# Substitutions in a minibinder against a Nocardioides DUF222 protein

The target was a DUF222 domain-containing protein from Nocardioides, or possibly one domain of it, and the binder was an 84-residue miniprotein.

Target sequence: MSTPISEGRGDLVQDLREWARGLYALEAAVELLIRFNHGRLLHGSWIEHDHEAAHHWFSADMVPTDGGQLSGGERRVLDIAASLAEPSLAKVGLGDLVTGLDHDALDLVLAAIAHAGGSHEHSRPVFGLDGTYAGTRELPALHDWPTGRIEHVNHMTTENTTHGNTTEKGTK

Starting binder: MTPEEIFEEIKDLSPEVQSQVLREIKRRTGYDPDVMKLLNGAARLLKKKFPKMRGVININASGDGEVSEEEEKKIRETLDRILQ

In silico complex, binder last:
Amino acid sequence: MSTPISEGRGDLVQDLREWARGLYALEAAVELLIRFNHGRLLHGSWIEHDHEAAHHWFSADMVPTDGGQLSGGERRVLDIAASLAEPSLAKVGLGDLVTGLDHDALDLVLAAIAHAGGSHEHSRPVFGLDGTYAGTRELPALHDWPTGRIEHVNHMTTENTTHGNTTEKGTK
Amino acid sequence: MTPEEIFEEIKDLSPEVQSQVLREIKRRTGYDPDVMKLLNGAARLLKKKFPKMRGVININASGDGEVSEEEEKKIRETLDRILQ
Repeated sequence: MSTPISEGRGDLVQDLREWARGLYALEAAVELLIRFNHGRLLHGSWIEHDHEAAHHWFSADMVPTDGGQLSGGERRVLDIAASLAEPSLAKVGLGDLVTGLDHDALDLVLAAIAHAGGSHEHSRPVFGLDGTYAGTRELPALHDWPTGRIEHVNHMTTENTTHGNTTEKGTK
Repeated sequence: MTPEEIFEEIKDLSPEVQSQVLREIKRRTGYDPDVMKLLNGAARLLKKKFPKMRGVININASGDGEVSEEEEKKIRETLDRILQ
């Protein structure tokens, strides 16, 4: 079996992200497929495309019910992505899906869940001591997407600014 | 109400009108989680049925685009049907 896709991986990734944009759960599903195992899951029949539109999308209903060719980890991640993209098709409970994921896969799945829940845009009301509304406070994302190969944070190489601080942009 | 019912109300409208109807429902209901589930379901149906319309259905955008007077009336009429 061959996948004679001559498009670069950048085009496929961009198309999927554009397709999913605007729905957090869809965005999370697509990111999970893109990031897991260097995009290994992007080669399946569940990634559809239209030659005339030159566009790709994820079809959760094309995910096979019996994926004998997938490893257990691959199957679980694919099923999680399908569950995020099309909740009505989820047939395996979360406990079965997350059990046995390795460290890297679980890290990605946690990021996907946090993104699907919109945790990157959560806020909390703030009240003064007298109980009056005083505005909102933005909350940090509960779990950032792992960037694959993050070198340790080494941005403190030199302190040569004339203002006497590091070049670190810690302000909003 | 179901995601399919919302989808049927808006499926023939332009993508910007569809998005504005969904975003206005989101705003008027105070981001109610049960309503958000319905809006996400309707938007998924639109993306599934019209996959070539990449990126145009966005319920998380902060602002609304310009629409004609006829489109504005359609939005209002559609919202009245859905929110009743």

The site centred on the target's R21, G22 and L23 loop, flanked by helical residues including E18, W19, Y24 and L26. Nearby lay strand residues H55 and W57, along with D61, E86 and P87. The binder faced this surface with its third helix and the following loop.

Binding was never measured, and all the structures and effects described here were computed. Each trial made two substitutions in the working design, the best binder up to that point.

## Trial 1: R54->H and N58->Q

The binder's R54 formed salt bridges with target D15 and E18, hydrogen-bonded to the target's A53 backbone and leaned on its H55. Binder N58 rested on target G22. Under these substitutions, predicted binding was worse. The variant could not be placed reliably, although histidine would be a poor stand-in for arginine's reach and charge.

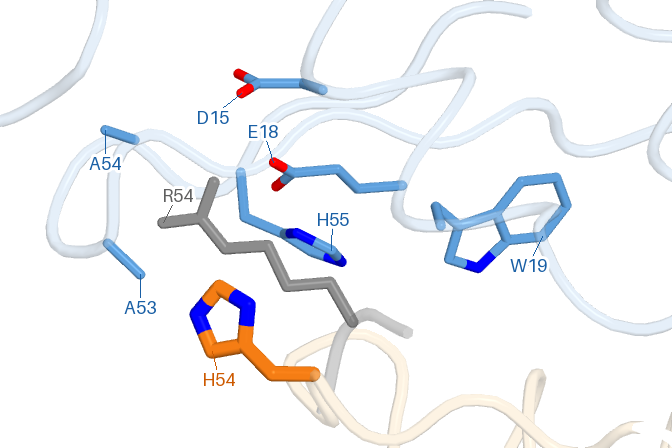
R54->H near target D15, E18 and H55, with the old side chain gray, the new one orange and target residues blue. In every panel, a dashed line is a polar contact in that particular model; the description keeps to bonds found in a majority of the models.

## Trial 2: A43->V and K47->L

In the binder's third helix, A43 touched target L23, while K47 hydrogen-bonded to the backbone of target W19 and R21 and lay against L23 and L26. According to the prediction, the pair made the binder much worse at holding the target. No dependable pose emerged. Leucine cannot donate lysine's side-chain hydrogen bonds, and valine may have crowded L23.

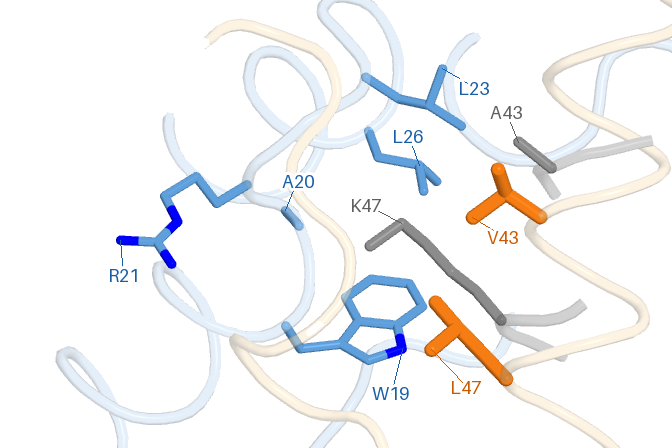
K47->L and A43->V beside target W19, R21, L23 and L26.

## Trial 3: K47->L and N58->Q

Binder K47 bridged the backbone of target W19 and R21, and binder N58 covered target G22. Once both were replaced, the modelled interaction was severely undermined, and the binder's position was uncertain. With A43 intact this time, suspicion fell on the lost lysine, though N58->Q could have contributed.

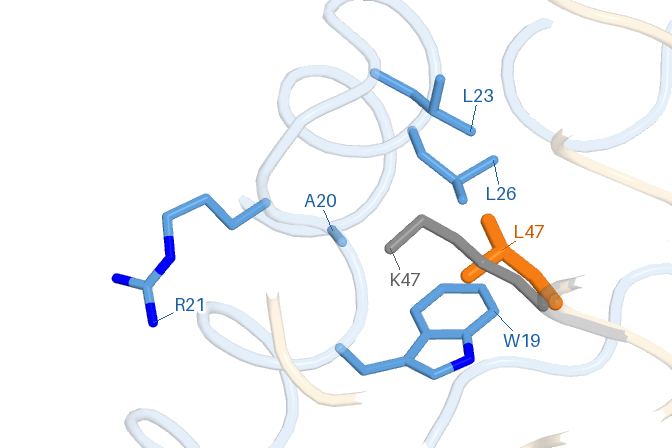
K47->L laid onto the earlier design's pose, near target W19, R21 and L23.

## Trial 4: R44->Q and P51->A

Binder R44 lay against target P87, and binder P51 against target W57. This variant's predicted binding was far weaker than the working design's. There was no trustworthy complex to inspect. Proline stacks well on tryptophan and stiffens a loop, so either role may have been missed, as may arginine's charge near target E86.

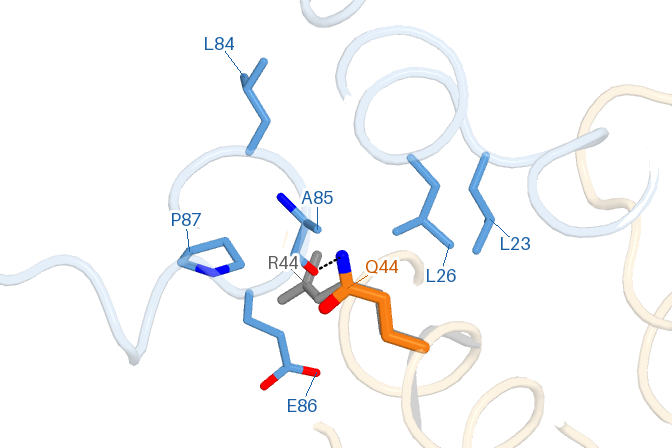
R44->Q near target L23, E86 and P87.

## Trial 5: G55->D and I57->F

Binder G55 shared a backbone hydrogen bond with target E18, while binder I57 only grazed target R21 and G22. The substitutions appeared to impair predicted binding greatly, leaving no well-defined pose. Aspartate could have been repelled by E18 or restricted the loop, and phenylalanine may have been too bulky.

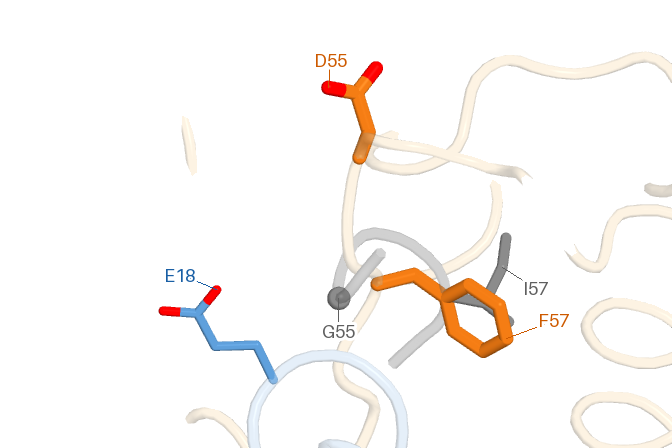
I57->F and G55->D with target E18.

## Trial 6: N40->Q and N60->D

Binder N40, in the third helix, brushed target L23. Binder N60, in the loop, hydrogen-bonded to the backbone of target G22 and rested on Y24. Together these substitutions weakened computed binding.

Q40 gained packing and a backbone hydrogen bond at target Y24. However, D60 sat near the like-charged target E121, and binder K48 lost its salt bridge to target D61. In this pose, those costs may have outweighed the gain.

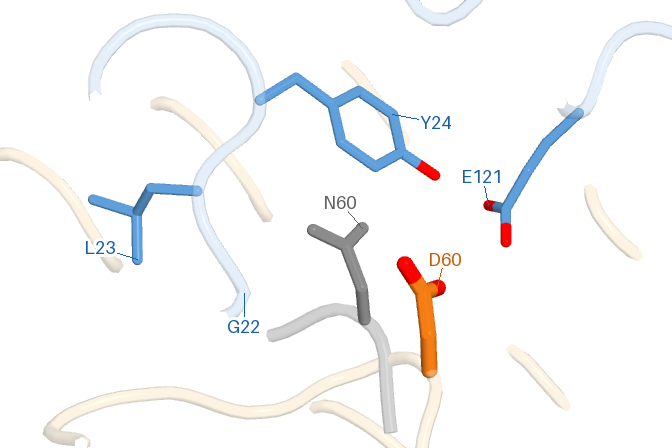
N60->D among target G22, L23, Y24 and E121.

## Trial 7: K48->E and N58->P

Binder K48 paired with target D61, and binder N58 sat on target G22. Under this pair, predicted binding was far worse, with no reliable placement. The charge reversal would put two carboxylates face to face, while proline could have distorted the loop.

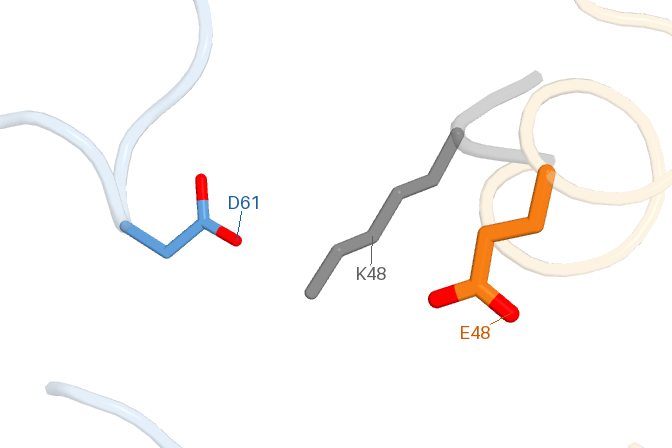
K48->E with target D61.

## Trial 8: K47->I and R54->Q

Binder K47 bonded to the backbone of target W19 and R21, while binder R54 engaged target D15 and E18. According to the prediction, removing both positive charges left the binder much less able to hold the target. The pose was unresolved, but isoleucine, like leucine, lacks the amino group that presumably anchored K47.

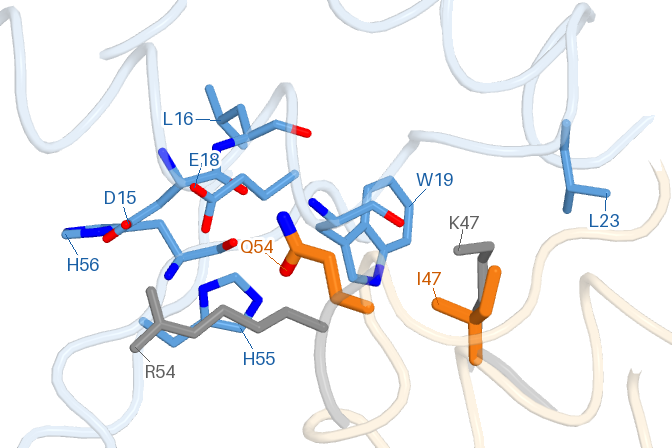
R54->Q and K47->I laid onto the earlier design's pose, near target D15, E18, W19 and L23.

## Trial 9: R44->D and I59->T

Binder R44 contacted target P87, and binder I59 contacted target L23. Once these substitutions were made, the predicted interaction was badly undermined. No convincing complex formed in the model. Aspartate would bring negative charge toward target E86, and threonine would offer L23 less hydrophobic surface.

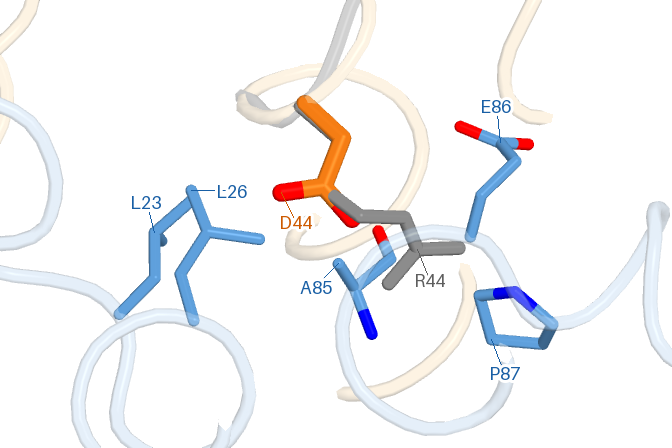
R44->D laid onto the earlier design's pose, near target L23, E86 and P87.

## Trial 10: R54->A and N60->D

Binder R54 still held its salt bridges to target D15 and E18, and binder N60 its contacts with target G22 and Y24. This variant's predicted binding was far stronger than the working design's, and both substitutions were carried forward.

A54 settled against target W19. D60 made a backbone-to-backbone hydrogen bond with target G22, packed against L23 and Y24, and hydrogen-bonded to Y24. The arginine's salt bridges were evidently dispensable here. Since N60->D had also appeared in the weaker variant of trial 6, alanine may have let the loop seat better, though neither substitution was tested alone.

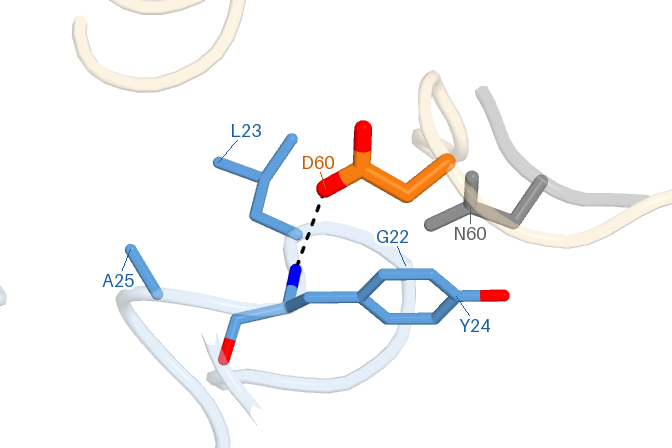
N60->D beside target G22, L23 and Y24.

## Trial 11: A54->L and I59->D

In the new working design, binder A54 touched target W19, while binder I59 packed against target L23 and shared a backbone hydrogen bond with G22. The pair appeared to impair modelled binding severely.

L54 lay against target E18 instead, and D59 merely skimmed target R21. Binder D60 lost its backbone bond with target G22, its L23 packing and its bond to the Y24 backbone. Extra bulk at 54, or a charge replacing the hydrophobic 59, probably displaced the loop.

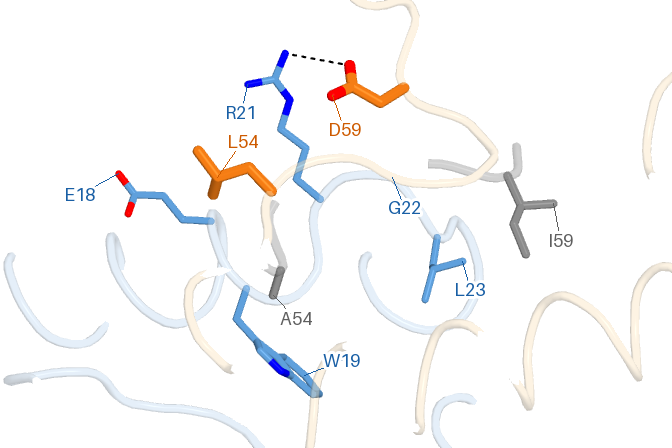
A54->L and I59->D near target E18, W19, R21 and L23.

## Trial 12: G55->M and N58->Q

The backbone of binder G55 now hydrogen-bonded to target R21, and binder N58 still lay on target G22. These substitutions greatly weakened predicted binding.

Q58 kept the G22 contact, and M55 packed against target E18 and H55. Meanwhile, binder A54 lost target W19 and binder D60 lost target L23. As with G55->D, adding a side chain may have disturbed the loop, although N58->Q could not be cleared.

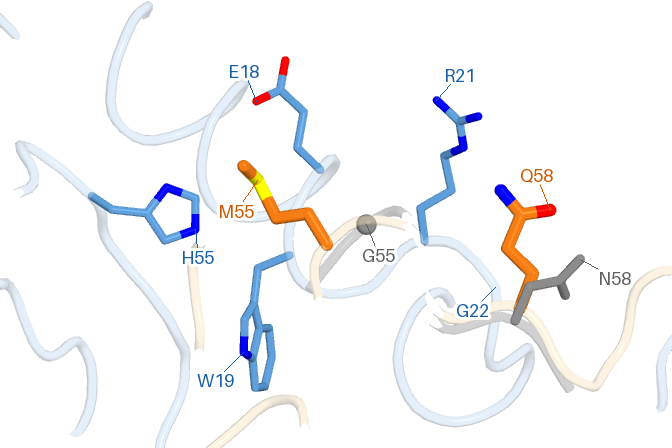
G55->M and N58->Q near target E18, R21, G22 and H55.

## Trial 13: K37->I and D60->N

Binder K37, in the third helix, had no persistent target contact, whereas binder D60 engaged target G22, L23 and Y24. Under these substitutions, predicted binding was better, and the variant became the working design.

I37 made no lasting contact either. The restored N60 hydrogen-bonded to the backbone of target G22 and packed against Y24. These contacts did not explain the gain, but they showed that aspartate at 60 was not required alongside A54 and I37.

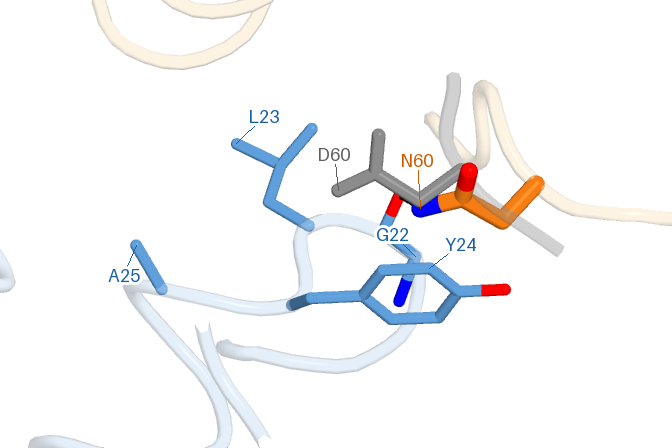
D60->N beside target G22, L23 and Y24.

## Trial 14: R44->I and N60->P

Binder R44 now formed a salt bridge with target E86 as well as touching P87, and binder N60 bonded to the target's G22 backbone. According to the prediction, the variant was far worse at holding the target. Its placement was unreliable, but isoleucine cannot form that salt bridge, and proline has no hydrogen-bond donor.

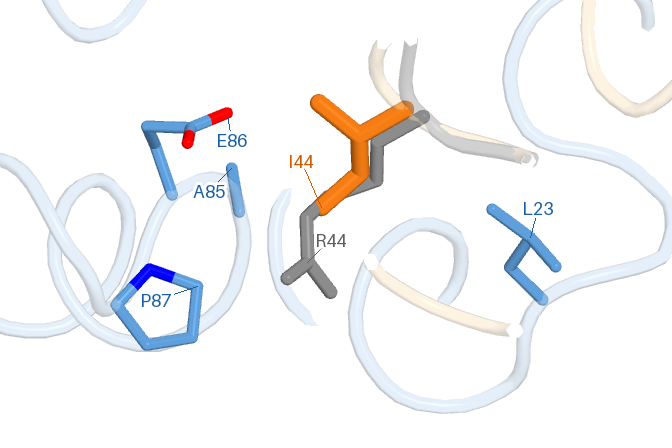
R44->I laid onto the earlier design's pose, near target L23, E86 and P87.

## Trial 15: K47->R and P51->A

Binder K47 retained its bonds to the backbone of target W19 and R21. Binder P51 lay on target W57, its backbone hydrogen-bonded to target H55. Once both were changed, the computed interaction was sharply undermined, with no clear pose. Arginine kept the charge but may have fitted poorly, or P51->A, shared with trial 4, may have been responsible.

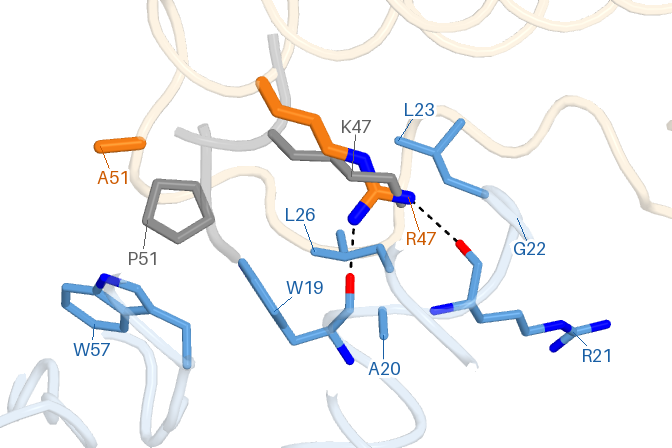
K47->R and P51->A near target W19, R21, L23 and W57.

## Trial 16: N58->Q and N60->Y

Binder N58 and N60 both contacted target G22, with N60 also resting on Y24. This variant's predicted binding was far weaker than the working design's. No credible pose was available to explain it, though two larger side chains may have crowded the target's loop.

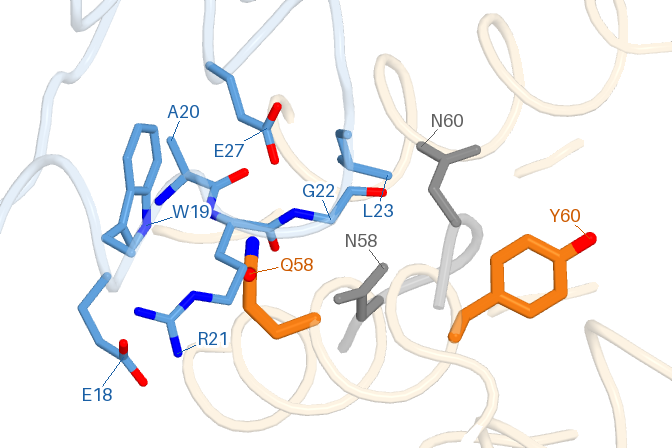
N58->Q and N60->Y laid onto the earlier design's pose, near target R21, G22 and L23.

## What this target wants from a binder

The best design came from trial 13 and differed from the start only by K37->I and R54->A. Its predicted binding was far better than the starting binder's, and its interface was modelled with confidence.

Final binder: MTPEEIFEEIKDLSPEVQSQVLREIKRRTGYDPDVMILLNGAARLLKKKFPKMAGVININASGDGEVSEEEEKKIRETLDRILQ

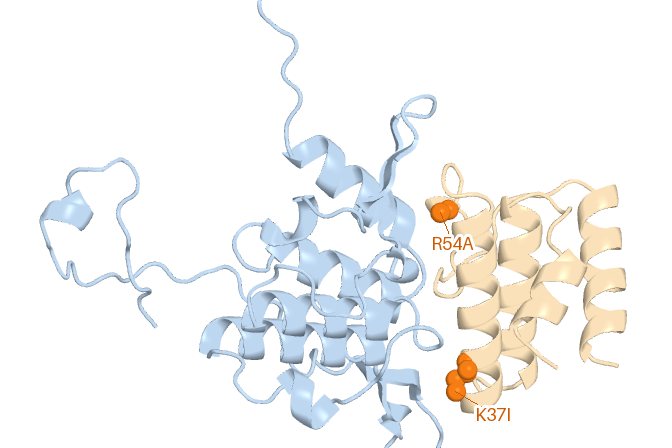
The final complex, with the target pale blue, the binder pale orange and side chains that differ from the start as orange spheres.

Because substitutions came in pairs, preferences at individual positions remain inferences. In the binder's third helix, the predictions favored lysine at 47, bonding to the backbone of target W19 and R21 while packing against L23 and L26. They also favored a small A43 against target L23, and positive R44 and K48 opposite target E86 and D61.

In the binder's loop, they favored proline at 51 against target W57, alanine at 54 against target W19, glycine at 55 and hydrophobic isoleucine at 59 against target L23. Compact polar residues suited target G22, with asparagine at 58 and asparagine, or in one context aspartate, at 60.

The predictions argued against replacing K47, even with arginine, and against acidic residues at binder positions 44, 48, 55 or 59. They also disfavored proline at 58 or 60, and extra bulk in the loop that lies along the target's G22 and L23.